# An antibody Fv against a DUF4625 protein, substitution by substitution

Let's begin with a tyrosine. It sits on a strand of our target, a DUF4625 domain-containing protein from Flavobacteriaceae, and both chains of our antibody Fv reach it. Every structure and outcome we discuss is a prediction from a model, and none has been checked by experiment.

Here is the target: MKFLKQISVFFLLATAFVSCNDEDPDTDGPTIEITNISDNQEFKFGEDLVMNFMFTDQTGVYEYAYEIYSKDNLPKEFKVNQKLFDLQGYFTEINQIQTVILPEKSTNETYAEGDYLIKVQASDINQIVSTYYKPIRIVYPETQE

And here is the starting design: VH: QVQLQESGPGLVKPSETLSLTCTVSGFSPTSYDIHWVRQAPGKGLEWLGVIYPDGVTLYNTPFTSRLTISVDTSKNQFSLKLSSVTAADTAVYYCARSNQRYFDHWGQGTLVTVSS VL: EIVLTQSPDFQSVTPKEKVTITCRASQSVYKNLHWYQQKPDQSPKLLIKHASILQSGIPSRFSGSGSGTDFTLTINSLEAEDAATYYCQQDLYDPWTFGQGTKLEIK

This is the structural model for those sequences.
């Protein structure tokens, strides 16, 4: 068995390049998509709003949350307050499905029609949080003018 | 090579509309958020609002009735309009780039004075 | 809305000293806290992202630490060119907010 100068030279050559990288390693939070909803897609009160979330992170996706609210802070907005879910960081890529019931019109409760935002947040195991917005519209069915 | 540059009139009369343009280069306006931040003379930074690549806008609460942010992607230009201005709207106005996190590039800023 | 409170508001400092600036958030912002430097008559410049990660091109005398509600920017051996106003900023909650600023001047 021999001590190899070639191993030392090989490692030295592998580390001798000038690093002009512009970014620190893995400084980003998770990537977030809603895979089943188009921008400004229209939904009707009285139906289910189904959201397919896809999360990707090189270190693991730790937790996520979503909320829904009107874009313009309209009076009597429909609102889903933040809901938080623990994913524990086991997966670098994970799909999650959430369903929100859009309430039907009643004589005592009417929600504002118009532009809404689905806000989604996800953290990685490094405690960096990403935020994602999906614009939607919510209106009443035509029979309820 | 990333650049943002604000432009517009330096003087606006009270009750009129302040209108600014942010011209960008070195990146696609469809890939980054553009934020507007202002700074009154001798004061701190105040976040005004954002436009995302998909056209979604969010405005800071005091400005929701007066502020409009828009984009013309064919011209690489973002616009800010603030209606019904007063002396309190005198500030340096910045546009700043984000990918939904921190501001990695800022424009040079443009001073707007509201004369009373 | 998240209030970021910096301390001190103002400090007169001597070159080569260690300077510590704090930022406290009214509720947890995890590591979604960033630091900017603004020299007189200039635009803000990003120094530290995600509490502790140094932006490319920023001198190593700058460092950041913290998570949750309590954050620190440290300048380890102040240079004369570090005379500026420093701002913390959070991007976890809407609206995005800045601290009120900490002004450093050279004695």
């Amino acid at each position: 068995m021999k001590f190899l100068k070639q191993i030392s030279v090989f490692f030295l050559l592998a580390t001798a390049f000038v690093s002009c990288n512009d970014e620190d390693p893995d400084t980003d939070g998770p990537t977030i998509e809603i895979t089943n909803i188009s921008d400004n897609q229209e939904f009707k009160f009285g139906e289910d709003l189904v959201m397919n979330f896809m999360f990707t992170d090189q270190t693991g996706v730790y937790e996520y949350a979503y909320e829904i609210y009107s874009k313009d802070n309209l009076p009597k907005e429909f609102k889903v307050n933040q809901k938080l879910f623990d994913l524990q960081g086991y997966f670098t890529e994970i799909n999650q499905i959430q369903t929100v019931i859009l309430p039907e019109k009643s004589t005592n409760e009417t929600y504002a029609e118009g532009d809404y935002l689905i806000k989604v947040q996800a953290s990685d195991i490094n405690q960096i949080v990403s935020t994602y917005y999906k614009p939607i519209r919510i209106v009443y069915p035509e029979t309820q003018e | 090579q990333v650049q943002l540059q604000e432009s517009g009139p330096g003087l606006v009369k009270p009750s009129e509309t302040l209108s600014l343009t942010c011209t960008v280069s070195g990146f696609s306006p469809t890939s980054y958020d553009i934020h507007w931040v202002r700074q009154a003379p001798g004061k701190g930074l105040e976040w005004l609002g954002v436009i995302y690549p998909d056209g979604v806008t969010l405005y800071n609460t005091p400005f929701t009735s007066r502020l409009t942010i828009s984009v013309d992607t064919s011209k690489n230009q973002f616009s800010l309009k603030l209606s019904s201005v007063t002396a309190a709207d005198t500030a340096v106005y910045y546009c700043a780039r984000s990918n939904q996190r921190y501001f990695d590039h800022w424009g040079q800023g443009t001073l707007v004075t509201v004369s009373s | 809305e998240i209030v970021l409170t910096q301390s001190p508001d103002f400090q007169s400092v001597t070159p080569k000293e260690k300077v510590t600036i704090t930022c406290r958030a009214s509720q947890s912002v995890y590591k979604n806290l960033h630091w900017y430097q603004q020299k007189p008559d200039q635009s803000p410049k990003l120094l530290i992202k995600h509490a502790s990660i140094l932006q490319s091109g920023i001198p190593s005398r700058f460092s950041g630490s913290g998570s949750g509600t309590d954050f620190t920017l440290t300048i380890n051996s102040l240079e004369a060119e570090d005379a500026a106003t420093y701002y913390c900023q959070q991007d976890l909650y809407d609206p995005w907010t800045f601290g009120q600023g900490t002004k450093l001047e050279i004695k």

HC and LC mark the antibody's heavy and light chains, each numbered sequentially. Residues without either label belong to the target.

Our tyrosine is Y133. HC Y52 and HC L58 rest against it, and LC D94 hydrogen bonds to it. Along the same strand, the light chain gathers around Q127, I128 and V129, while a target loop presents T27 and D28. We compare each new design with the best so far, which I call the working design.

## LC K49T

We start in the framework, replacing LC K49, which only grazes T27, with threonine. The modelled interaction gets much weaker, and no reliable pose emerges. So faint a contact does not explain so large a loss. We keep the lysine.

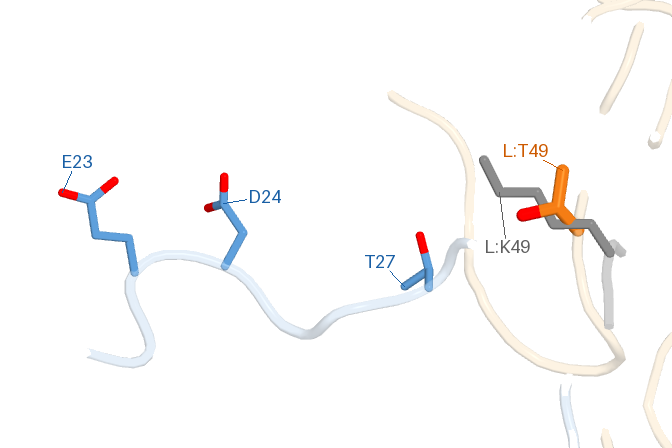
LC K49T is shown near E23, D24 and T27, with the old side chain in gray, the new one in orange and target residues in blue. Each close-up shows one of several predicted models, with close polar atoms joined by dashes; a bond that most other predictions lack is treated as absent in the text.

## LC Y30L and LC N32W

Next come two substitutions in CDR-L1. LC Y30 hydrogen bonds to E63 and lies against E63, Q127 and V129; LC N32 touches V129 and hydrogen bonds to its backbone. With leucine and tryptophan in their places, the modelled interaction is far weaker. The antibody cannot be placed with confidence. Tryptophan may be too bulky so close to the strand, but we cannot separate the two effects, and we keep neither change.

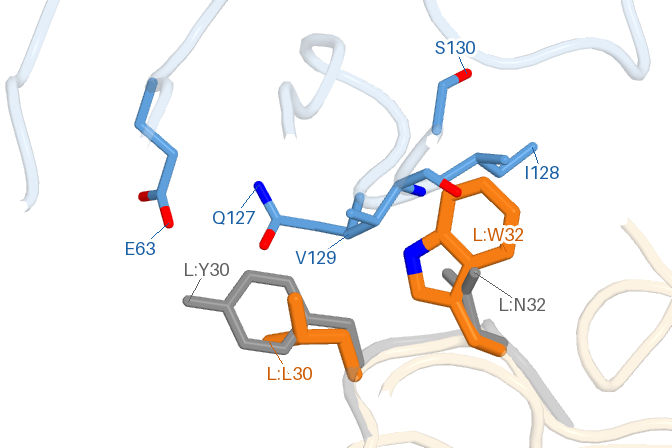
LC Y30L and LC N32W are laid onto the earlier design's pose, beside E63 and Q127 through S130.

## LC Y30S and LC K49V

Now serine replaces that same tyrosine, with its contacts to E63, Q127 and V129, and valine replaces the framework lysine near T27. The predicted interaction weakens sharply, leaving no dependable pose. Losing the ring's broad surface is a plausible cause, though this pair alone cannot establish it. The starting design stays.

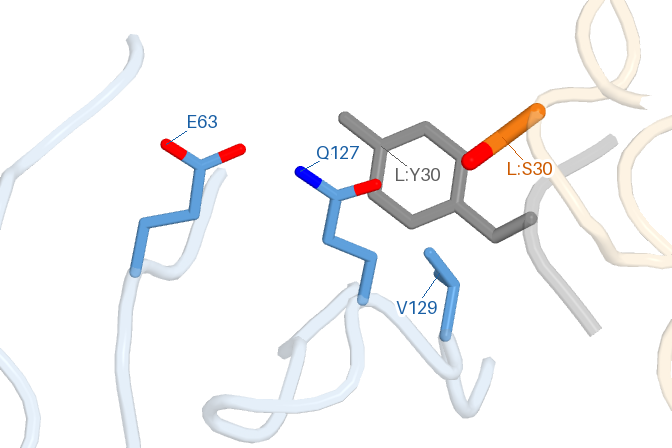
LC Y30S appears with E63, Q127 and V129.

## HC R101H

Over in CDR-H3, HC R101 leans on D28 and forms a salt bridge with it. Make it a histidine, and the modelled interaction gets much stronger.

The salt bridge goes, but histidine touches both D28 and S130, and hydrogen bonds to S130 and the backbone of G29. Nearby, HC Y102 comes against D28 and LC H50 gains a hydrogen bond to it. A compact polar ring seems to fit between loop and strand better than a long, flexible arginine. This becomes the working design.

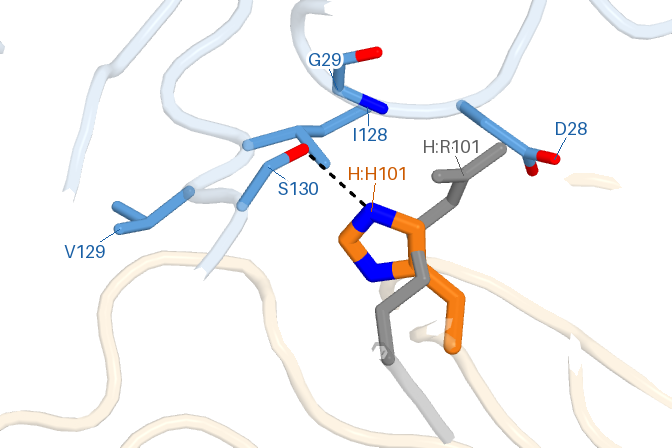
HC R101H is drawn among D28, G29, I128, V129 and S130.

## LC Y30R and LC N32D

In this working design, LC Y30 touches L4, Q127 and V129 and hydrogen bonds to the backbone of L4 and K5. LC N32 still holds the backbone of V129. We put in arginine and aspartate, respectively, and the result is a far weaker modelled interaction, without a trustworthy pose.

Charges may be costly beside the nonpolar V129, and aspartate lacks the hydrogen bond donor of asparagine's amide. Either substitution could be responsible, and both are dropped.

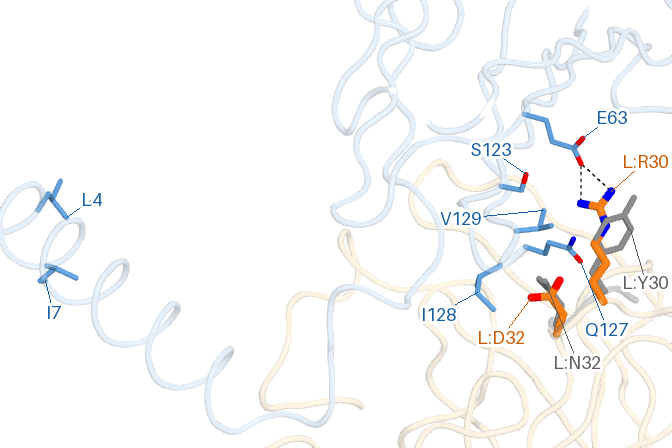
LC Y30R and LC N32D are shown with target residues including L4, E63, Q127 and V129.

## LC H50S

LC H50, in CDR-L2, touches D28 and I128 and hydrogen bonds to D28 and the backbone of T27. Shrinking it to serine makes the modelled interaction weaker. Only the I128 contact survives, which suggests that serine is too short to reach both strand and loop. Histidine stays.

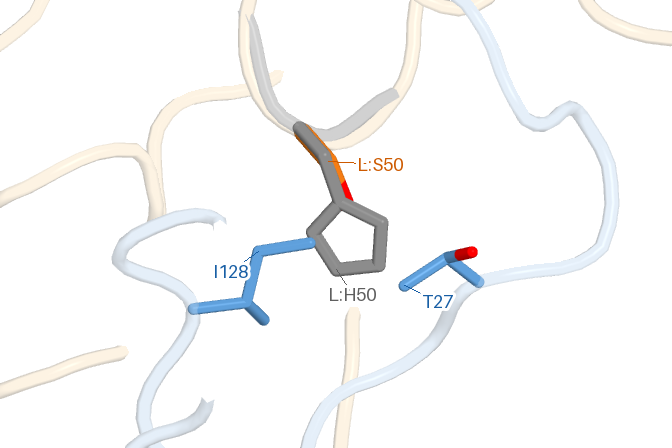
LC H50S is seen beside T27 and I128, with the old binder laid onto the new pose.

## LC L92Q

In CDR-L3, LC L92 rests on V129 while its backbone hydrogen bonds to Q121. What happens with glutamine? The modelled interaction becomes much weaker, and the pose is too uncertain to read. A polar amide is probably a poor partner for the methyl groups of V129, so we return to leucine.

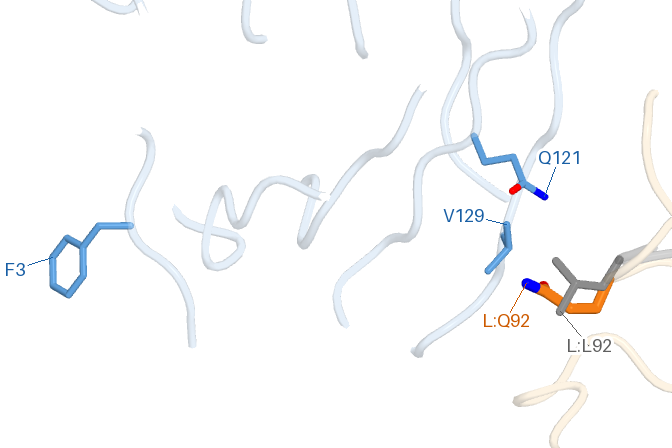
LC L92Q appears alongside F3, Q121 and V129.

## LC I53T and LC L92V

This design puts valine in place of that leucine against V129, and threonine in place of LC I53, which touches T27 from CDR-L2. Together they strengthen the modelled interaction, and both enter the working design.

Each new residue keeps its predecessor's contacts. Elsewhere, the hydrogen bonds from HC H101 to G29 and from LC H50 to D28 disappear, as does the packing of HC Y102 against D28. The contacts therefore do not explain the gain, and neither substitution can claim it alone.

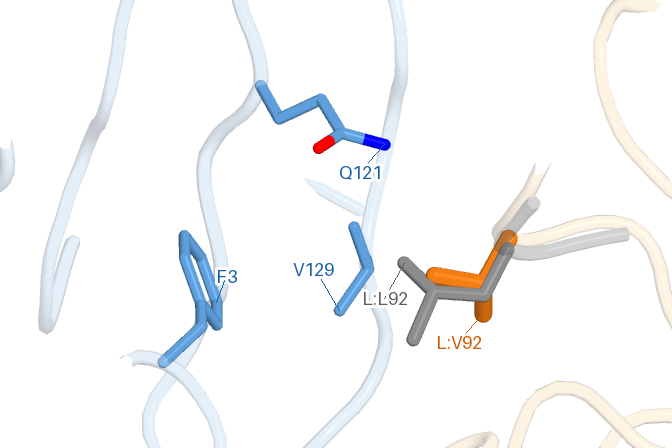
LC L92V is shown with F3, Q121 and V129.

## LC H50I

LC H50 now touches I128 and hydrogen bonds to the backbone of T27. With isoleucine there, the modelled interaction is about the same. Isoleucine lies against both T27 and I128 without the hydrogen bond, while HC H101 loses its hold on S130. Set beside the serine result, this suggests that filling the space matters more than that particular bond. The working design keeps histidine.

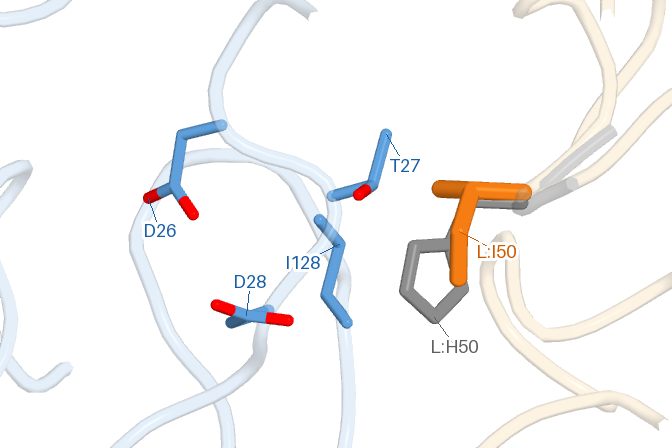
LC H50I is drawn next to D26, T27, D28 and I128.

## LC Y30S

Here serine replaces LC Y30 with no accompanying substitution. The tyrosine at this point lies across Q127 and V129. The modelled interaction gets far weaker. Serine finds a hydrogen bond to the backbone of Q127 but gives up the packing, so the tyrosine's value appears to lie in covering the strand. We keep it.

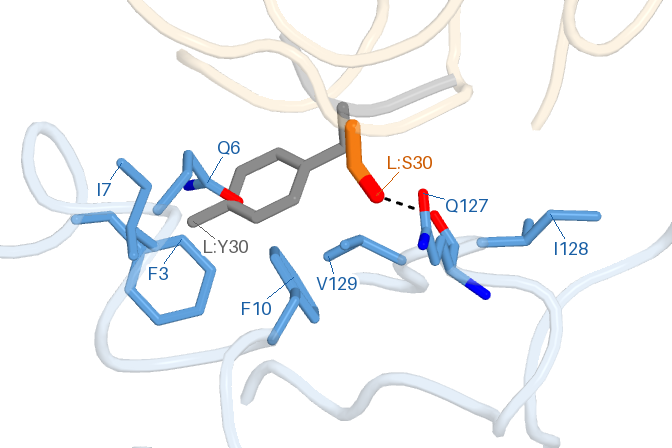
LC Y30S is shown among target residues including F3, I7, Q127 and V129.

## LC K31L

Next door in CDR-L1, LC K31 touches Q127, and their backbones share a hydrogen bond. Changing it to leucine weakens the predicted interaction. Both contacts persist and leucine even adds one with I128, so the contacts offer no explanation. Perhaps this position is partly exposed and prefers a charged tip. Lysine remains.

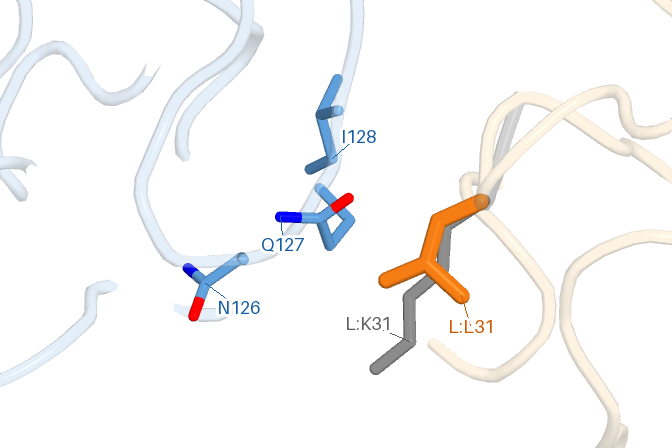
LC K31L appears beside N126, Q127 and I128.

## LC T53L

Back in CDR-L2, leucine replaces LC T53, which rests against T27. The modelled interaction is essentially unchanged. Leucine makes the same contact, so this spot seems to accept either a small polar side chain or a larger nonpolar one. We carry on with threonine.

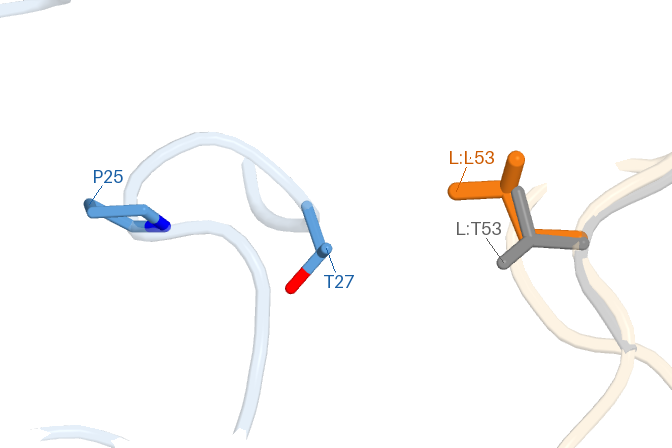
LC T53L is drawn with P25 and T27.

## HC D54V and LC Y30L

HC D54, in CDR-H2, touches P135 and D39, bringing two negative charges close together. It becomes valine, while LC Y30, over Q127 and V129, becomes leucine. The modelled interaction comes out about level, and neither substitution is kept.

Valine still touches D39 and P135. Leucine covers Q127 and V129 and reaches I7, although LC V92 loses contact with V129. Relief of charge repulsion might offset the cost of losing the ring, or both substitutions might be neutral.

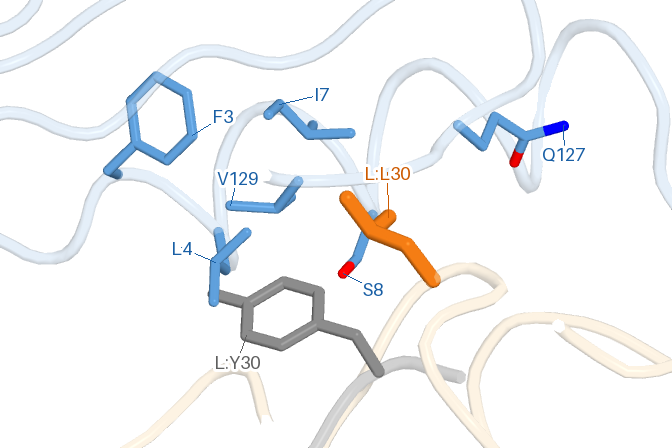
LC Y30L is seen with target residues including I7, Q127 and V129.

## LC K49V

Now valine alone replaces framework LC K49, which still just brushes T27. We see no real change in the modelled interaction. Valine makes no lasting target contact, so the lysine's charge looks dispensable here, though we retain it. Threonine's large effect in the starting design remains unexplained and may depend on that different background.

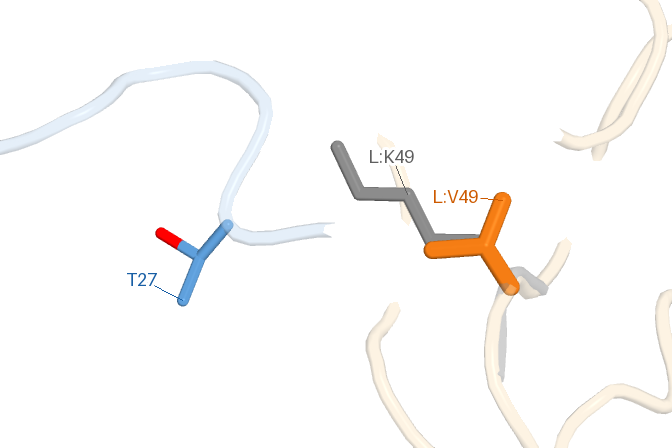
LC K49V is shown near T27.

## LC D94L

LC D94, in CDR-L3, forms a salt bridge with K119 and a hydrogen bond with Y133. Substitute leucine, and the modelled interaction gets weaker.

Leucine touches Y133 but can make neither polar contact, and the pose shifts. HC Q100 meets D28 and HC H101 trades S130 for T131, while HC V56 leaves L117. The aspartate probably helps set the antibody's position, and it stays.

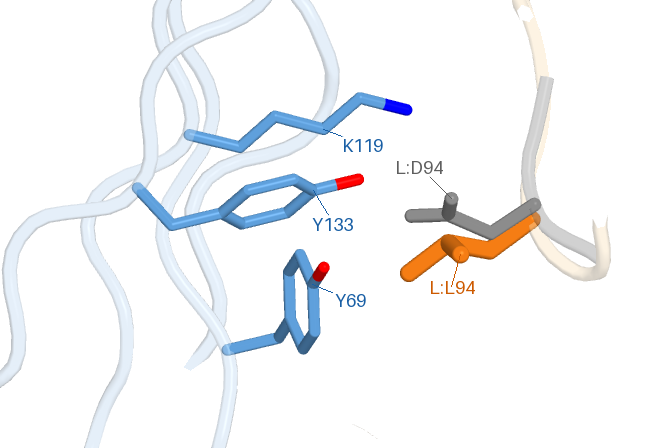
LC D94L appears with Y69, K119 and Y133.

## HC D54N

Consider HC D54 again, against P135 and the like-charged D39. Asparagine has nearly the same shape and no charge. With this substitution, the modelled interaction becomes much stronger.

The asparagine gives up those contacts and hydrogen bonds to the backbone of Y133, and HC V56 now touches Y133 too. The likely benefit is twofold: the repulsion is gone, and the amide makes a bond that a valine side chain cannot. We take this as the working design.

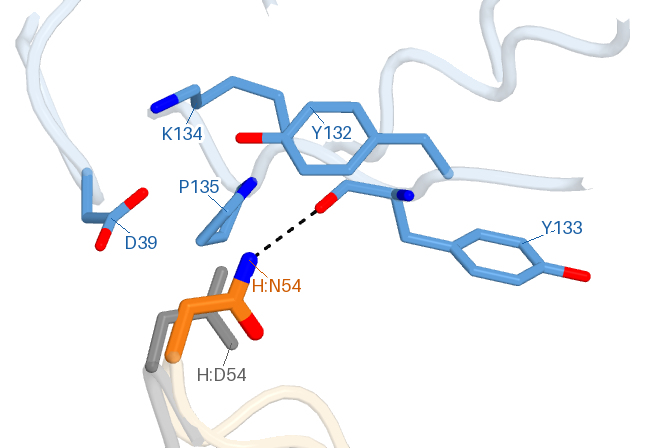
HC D54N is drawn with D39 and Y132 through P135.

## LC K31R

LC K31 still lies against Q127, paired backbone to backbone. Arginine in its place leaves the modelled interaction much as it is. It preserves both contacts and adds a hydrogen bond to the backbone of N126, with no evident benefit. Given the leucine result, a long, positive side chain seems to suit this position. We stay with lysine.

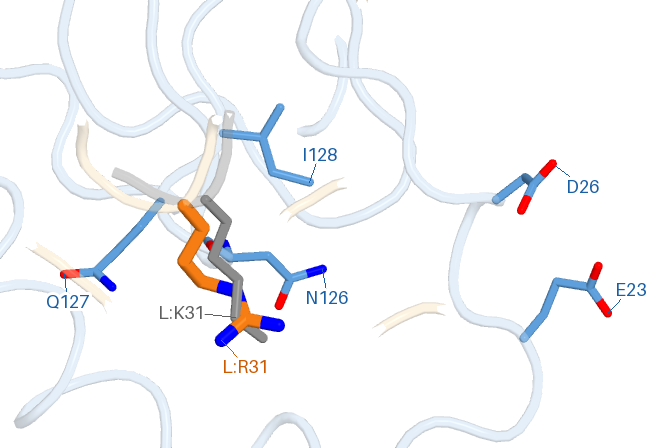
LC K31R is shown with E23, D26, N126, Q127 and I128.

## HC D54N, HC R101H, LC I53T and LC L92V together

The best design overall carries these four substitutions. Its modelled interaction is much stronger than the starting design's, and its interface is predicted with confidence.

Here is its sequence: VH: QVQLQESGPGLVKPSETLSLTCTVSGFSPTSYDIHWVRQAPGKGLEWLGVIYPNGVTLYNTPFTSRLTISVDTSKNQFSLKLSSVTAADTAVYYCARSNQHYFDHWGQGTLVTVSS VL: EIVLTQSPDFQSVTPKEKVTITCRASQSVYKNLHWYQQKPDQSPKLLIKHASTLQSGIPSRFSGSGSGTDFTLTINSLEAEDAATYYCQQDVYDPWTFGQGTKLEIK

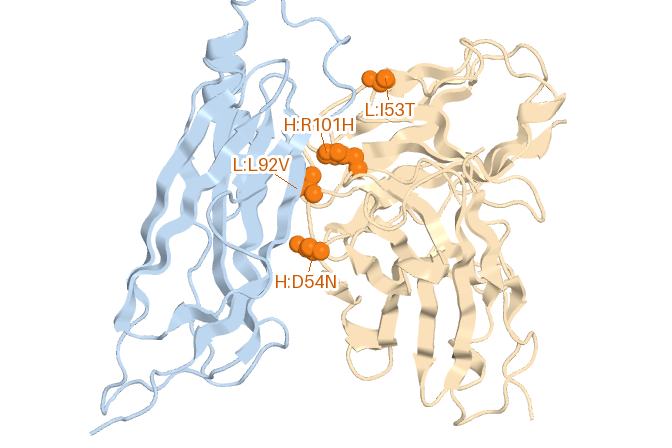
The whole final complex shows the target in pale blue and the binder in pale orange, with side chains that differ from the start as orange spheres.

So what does this target want? Around Q127 and V129, the predictions favor nonpolar cover: a large side chain at LC 30, with tyrosine the best supported, and valine or leucine at LC 92. LC K31 and LC N32 hydrogen bond to the strand's backbone. Lysine or arginine serves at LC 31, while LC N32 is never varied alone.

Between the strand and the loop from D26 to G29, the predictions favor histidine over arginine at HC 101, where it bonds to S130, and the bulk of histidine or isoleucine at LC 50. In the final model HC Y102 hydrogen bonds to D28, and the threonine at the tolerant LC 53 to D26.

Around Y133, where we began, they favor a neutral amide at HC 54 and an aspartate at LC 94, facing K119. HC Y52, HC V56 and HC L58 enclose the tyrosine and HC T57 bonds to K71, though none of these is varied.

For a strong predicted interaction, avoid a negative charge beside D39, serine at LC 30 or LC 50, glutamine at LC 92, and leucine at LC 31 or LC 94, and treat threonine at LC 49 with caution.